The surface that this nanobody covers on YabP, a sporulation protein from Clostridia, is a patchwork of strands and loops together with a stretch near the C-terminus. Its structures are computed, and every statement about binding rests on a prediction, with nothing measured.

The target sequence is MEDKMGECVLSLINREKMQITGVNNVASYDEAEIVIQTVLGILVVKGAGMHITNLNLEDGNLTVDGYINKLEFSEDKGAKLRDKSKGIFSRLIR

The starting nanobody is QVQLQESGGGLVQAGGSLRLSCAASERLSSILAVGWFRQAPGREREFLAQIYIRVGSTYYAESVKDRTTISRDNAKNTVYLEMNNLNADDTGIYFCAAITIGLGRPGGLKLYWGQGTQVTVSS

Numbering runs sequentially along each chain, without an antibody scheme. Substitutions are always in the nanobody, and the residues they are said to touch are the target's. Each variant is built on the baseline, the best design so far, and compared with it.

The first variant is p.Arg54Asn, in CDR2, where arginine rests against Asn24 and hydrogen-bonds to the backbone of Val23, Leu57 and Glu58. The predicted effect is positive, and this becomes the baseline. Asparagine gives up those bonds and lies against Leu57, while the binder's Arg105 gains a salt bridge to Glu31. A shorter side chain may let the loop settle more easily.

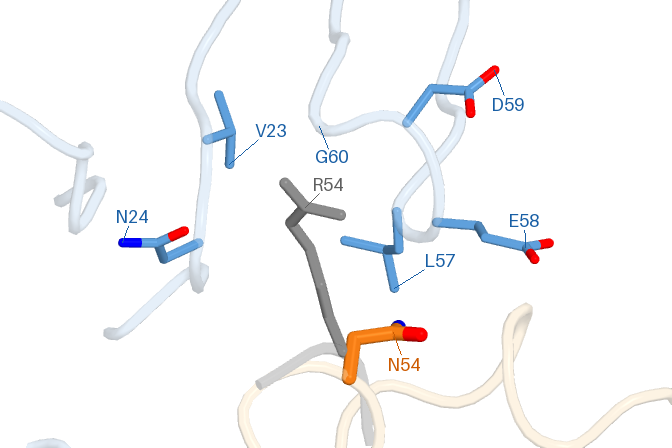
The site of p.Arg54Asn near target Val23, Asn24, Leu57 and Glu58, with the old side chain gray, the new one orange and the target blue. The close-ups each come from a single predicted structure, whose polar contacts are dashed; only those that persist from model to model count as bonds in the text.

In CDR3, p.Gly107Arg replaces a glycine that only grazes Tyr29. This variant ranks far worse and cannot be placed reliably on the target. Glycine allows tight turns, which arginine may hinder in this baseline.

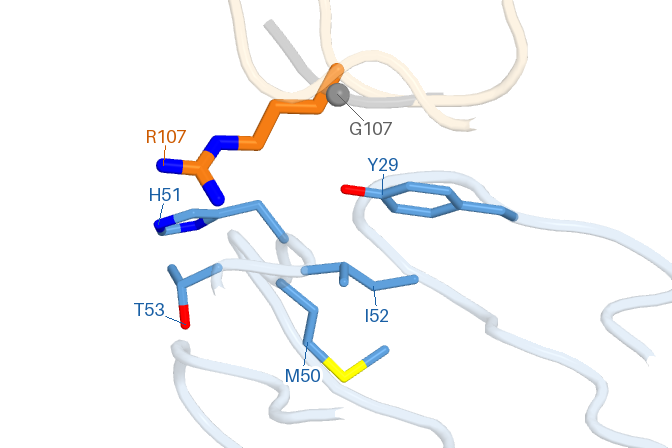
The p.Gly107Arg variant laid onto the earlier pose, near target Tyr29, Met50 and His51.

Next, p.Ala33Val in CDR1 comes with p.Leu111Tyr in CDR3. The alanine touches Phe89, and the leucine touches Phe89, Leu92 and Ile93. Predicted binding is reduced. Valine adds Ile88, but tyrosine keeps only Leu92, and the binder's Tyr52 lets go of Ser85. Either substitution could be responsible.

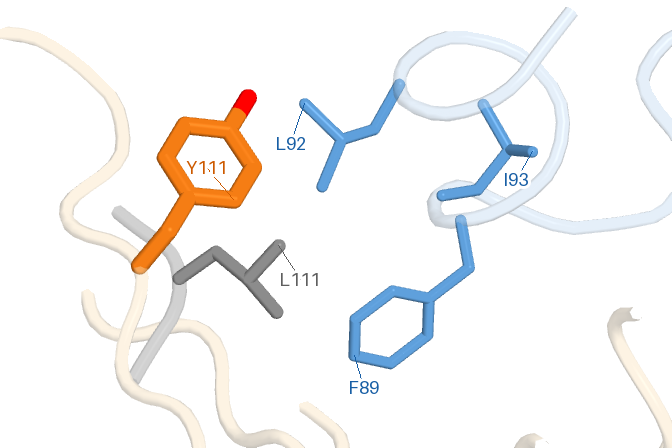
The p.Leu111Tyr substitution beside target Phe89, Leu92 and Ile93.

The substitution p.Lys110Leu changes a CDR3 residue with no lasting target contact. It ranks better and joins the baseline. Leucine also stays clear of the target, but the binder's Gln50 trades its hydrogen bond to the Ser85 backbone for one to Ile88. The benefit is presumably indirect, perhaps through the shape of CDR3.

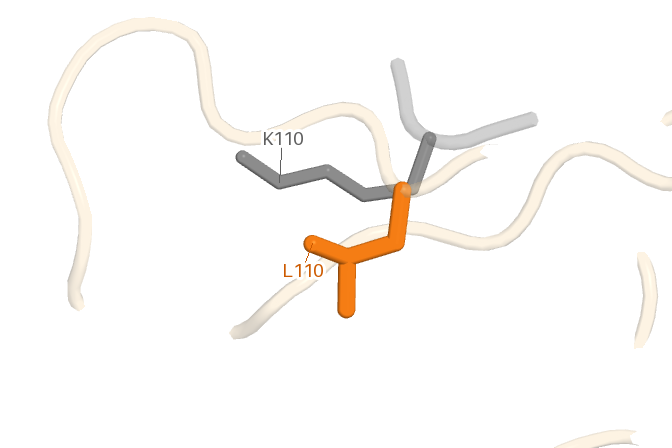
The site of p.Lys110Leu, with no target residue close enough to draw.

Another variant combines p.Gly35Ile and p.Tyr52Met. The CDR1 glycine just brushes Phe89, while the CDR2 tyrosine lies against Asn25, Ala27 and Ile88 and hydrogen-bonds to the Ala27 backbone. The predicted effect is strongly negative, with no dependable binding geometry. Isoleucine may crowd Phe89, and methionine lacks tyrosine's ring and hydroxyl, but the effects cannot be separated.

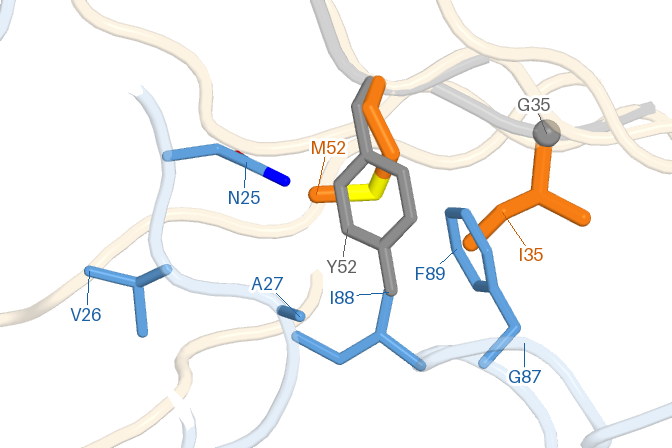
The p.Tyr52Met and p.Gly35Ile variant laid onto the earlier pose, near target Asn25, Ala27, Ile88 and Phe89.

Within CDR3, p.Ala97Leu is paired with p.Pro106Leu. The alanine meets Phe89, and the proline meets Glu31 and His51. This design is expected to be a much weaker binder, and its position is uncertain. Extra bulk beside Phe89 or the loss of proline's rigidity could be the cause.

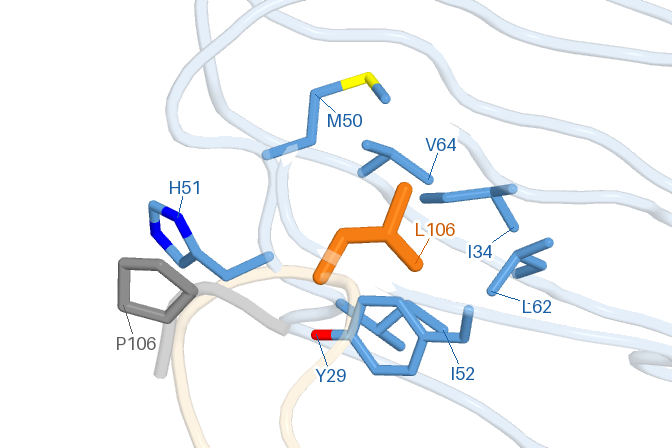
The p.Pro106Leu substitution with the variant laid onto the earlier pose, near target Tyr29, Met50 and His51.

A smaller step, p.Ala97Val, changes only that alanine against Phe89. Predicted binding is sharply reduced. Valine still touches Phe89, but the binder's Tyr52 loses Ala27 and its Leu32 loses Val26. With its present neighbors, the branched side chain may shift how the nanobody sits.

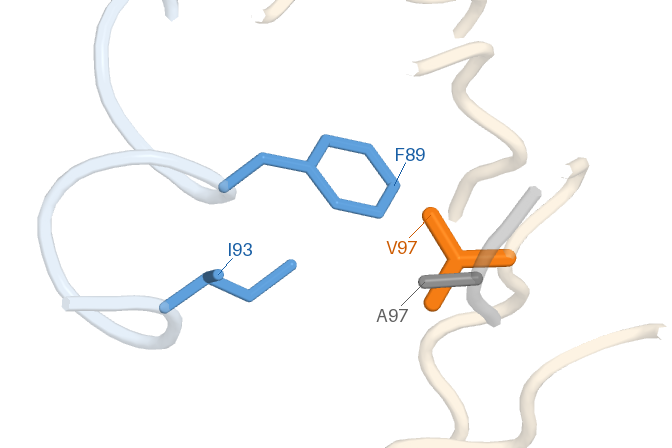
The p.Ala97Val substitution beside target Phe89 and Ile93.

The substitution p.Gly107Arg returns on the current baseline, where the glycine makes a backbone-to-backbone hydrogen bond with Met50. It ranks worse. Arginine lies against His51 instead, apparently a poor exchange for that bond here.

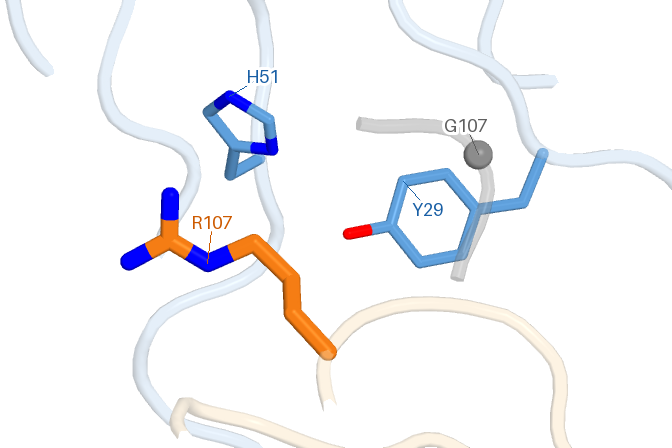
The p.Gly107Arg substitution near target Tyr29 and His51, with the old binder laid onto the new pose.

In CDR1, p.Leu32Lys alters a leucine resting on Val26. The predicted effect is heavily negative, and no trustworthy pose emerges. A charged side chain is probably a poor partner for this nonpolar spot.

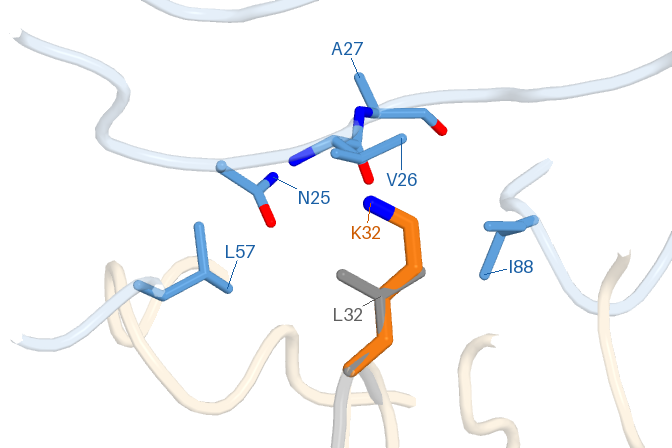
The p.Leu32Lys variant laid onto the earlier pose, near target Val26, Leu57 and Ile88.

With p.Val55Thr, a CDR2 valine touching Asn24 and Asn25 swaps a methyl for a hydroxyl. The result is expected to be a weaker binder. Threonine keeps only Asn24 and gains no hydrogen bond to the target, so nonpolar packing seems more useful here, even beside polar residues.

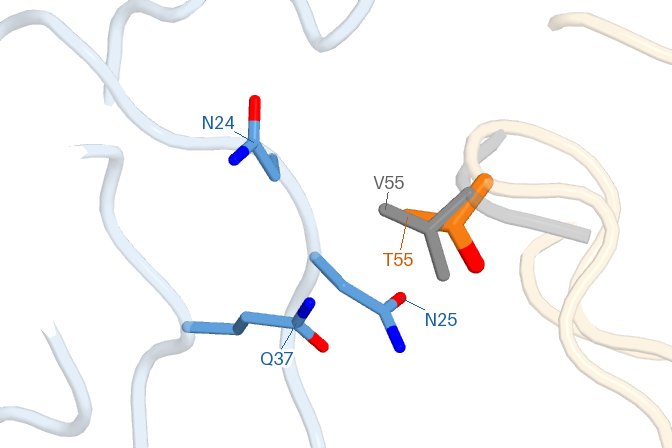
The p.Val55Thr substitution beside target Asn24, Asn25 and Gln37.

The substitution p.Gly107Lys puts a different long, positive side chain in place of the glycine bonded to Met50. Predicted binding is reduced. Lysine also lies against His51, and the backbone bond between the binder's Gly104 and the target's Ile52 disappears, suggesting that the change disturbs the surrounding loop.

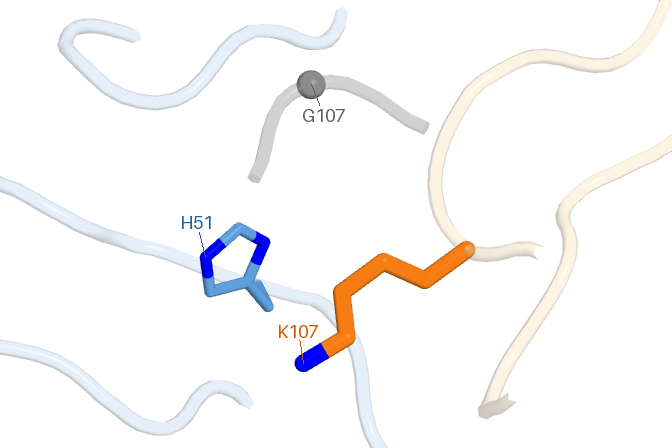
The p.Gly107Lys substitution near target His51, with the old binder laid onto the new pose.

Nearby in CDR3, p.Ile101Met replaces an isoleucine nestled among Val26, Tyr29, Ile52 and Leu55. The variant ranks far worse, and its placement is unresolved. Both side chains are hydrophobic, so this pocket may depend on isoleucine's compact, branched shape.

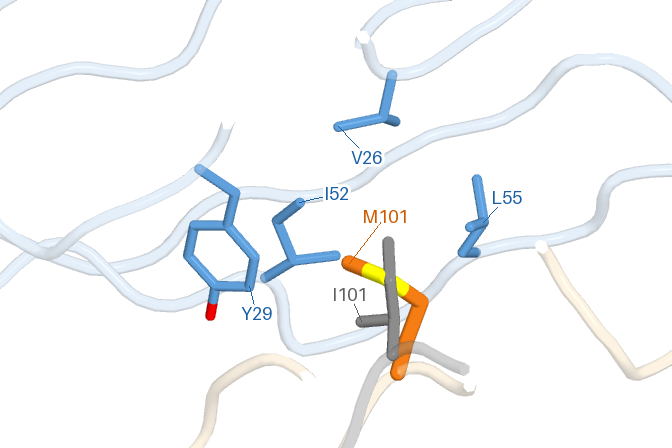
The p.Ile101Met substitution among target Val26, Tyr29, Ile52 and Leu55.

Two familiar substitutions now meet, p.Ala97Val and p.Leu111Tyr. The alanine touches Phe89, and the leucine touches Phe89 and Leu92. Predicted binding is improved, and both enter the baseline. Valine stays on Phe89 and tyrosine keeps only Leu92, while in the binder's framework Phe37 moves from Ile93 to Leu92 and Phe47 picks up Ile93. Since valine alone fares badly on the same baseline, the two probably cooperate, with tyrosine's withdrawal from Phe89 perhaps leaving room for it.

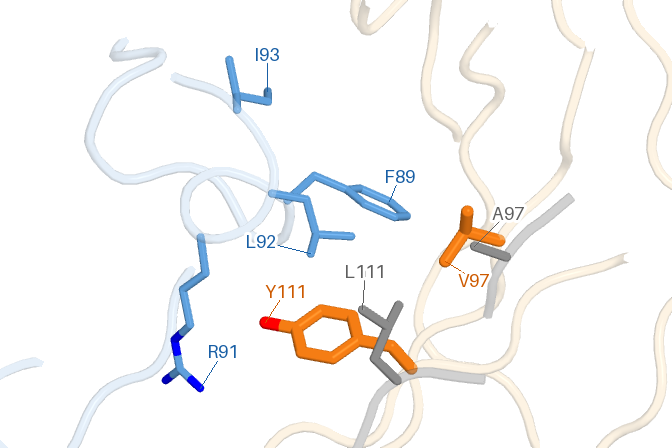
The p.Leu111Tyr and p.Ala97Val substitutions beside target Phe89, Arg91, Leu92 and Ile93.

On this baseline, p.Gly107Arg replaces a glycine whose backbone hydrogen-bonds to Tyr29, Met50 and Arg91. Predicted binding is essentially unchanged, so glycine stays. Arginine now hydrogen-bonds to His51 as well as resting on it, which may offset the loop's lost backbone bonds to Tyr29 and Ile52. The cost of this substitution seems to depend on its surroundings.

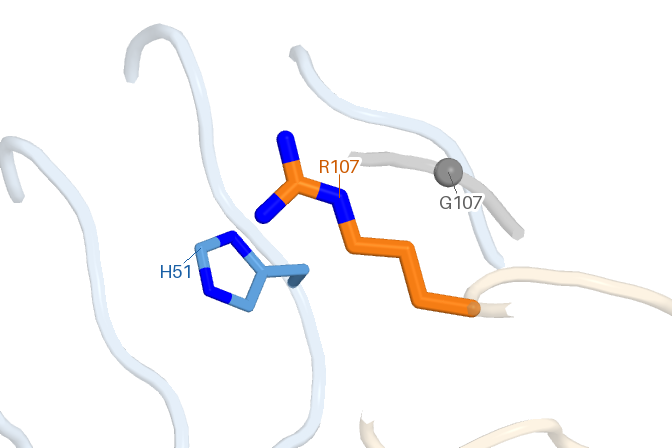
The p.Gly107Arg substitution beside target His51, with the old binder laid onto the new pose.

The substitution p.Ala33Val reappears, this time with p.Gly104Pro. The alanine touches Phe89, and the CDR3 glycine pairs its backbone with that of Ile52. The predicted effect is negative. Valine again adds Ile88, while proline makes no persistent contact. Proline has no backbone NH to donate, which could explain the lost bond, though valine may share the blame.

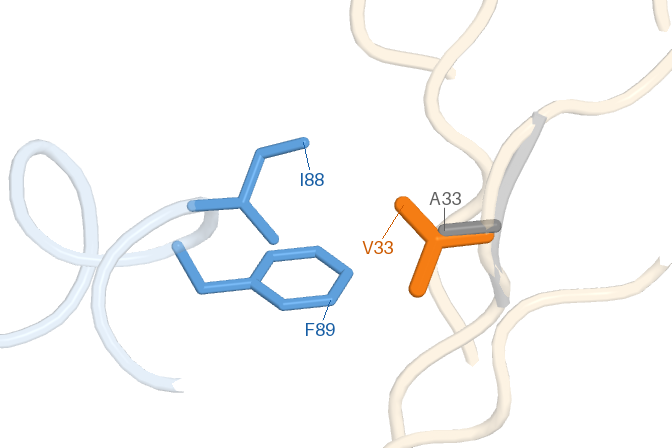
The p.Ala33Val substitution beside target Ile88 and Phe89.

With p.Leu109Phe, a ring replaces the CDR3 leucine that sits among Tyr29, Ile88 and Arg91. This variant is expected to bind far more weakly. Phenylalanine leaves Arg91 and spreads onto Val26, Ala27 and Ser28, while the binder's Tyr52 loses Ala27 and its Val55 loses Asn25. The ring touches more of the target but appears to displace CDR2.

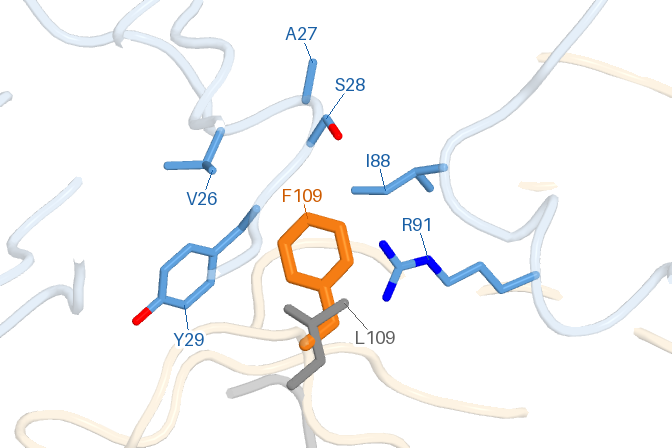
The p.Leu109Phe substitution among target Val26, Ala27, Ser28, Tyr29, Ile88 and Arg91.

In CDR2, p.Tyr52Ser shrinks the tyrosine that lies against Asn25, Ala27 and Ile88 and hydrogen-bonds to the backbone of the latter two. It ranks worse. Serine only skims Asn25, so a hydroxyl seems of little use without the ring that carries it to the target.

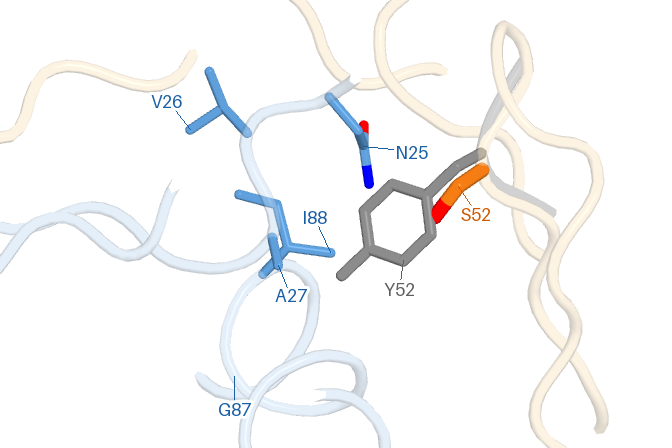
The p.Tyr52Ser substitution near target Asn25, Ala27 and Ile88.

The best design overall carries p.Arg54Asn, p.Ala97Val, p.Lys110Leu and p.Leu111Tyr. It ranks far better than the start, and its interface is predicted with confidence.

Its sequence is QVQLQESGGGLVQAGGSLRLSCAASERLSSILAVGWFRQAPGREREFLAQIYINVGSTYYAESVKDRTTISRDNAKNTVYLEMNNLNADDTGIYFCVAITIGLGRPGGLLYYWGQGTQVTVSS

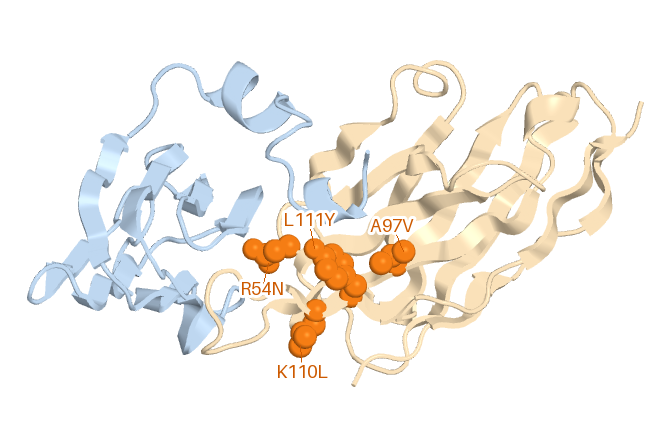
The final complex, with the target pale blue, the binder pale orange and the side chains that differ from the start as orange spheres.

Against YabP, the predictions favor closely fitted hydrophobic side chains. The target's Ile88, Phe89, Leu92 and Ile93 are covered by the binder's Ala33, Phe37, Phe47, Val97, Ile99, Tyr111 and Trp113, with valine at 97 favored only alongside tyrosine at 111. The pocket lined by the target's Tyr29, Ile52 and Leu55 suits isoleucine at binder position 101, and the gap between its Tyr29 and Ile88 suits leucine at 109.

Along the target's Asn24 to Ala27, the preferred binder residues are leucine at 32, tyrosine at 52, the shorter asparagine at 54 and valine at 55. Glycines at binder positions 104 and 107 let CDR3 hydrogen-bond to the target's backbone, and leucine is favored over lysine at 110 despite making no steady contact. The predictions argue against lysine at 32, threonine at 55, methionine at 101, phenylalanine at 109 and a small residue at 52, while long positive side chains at 107 are neutral at best.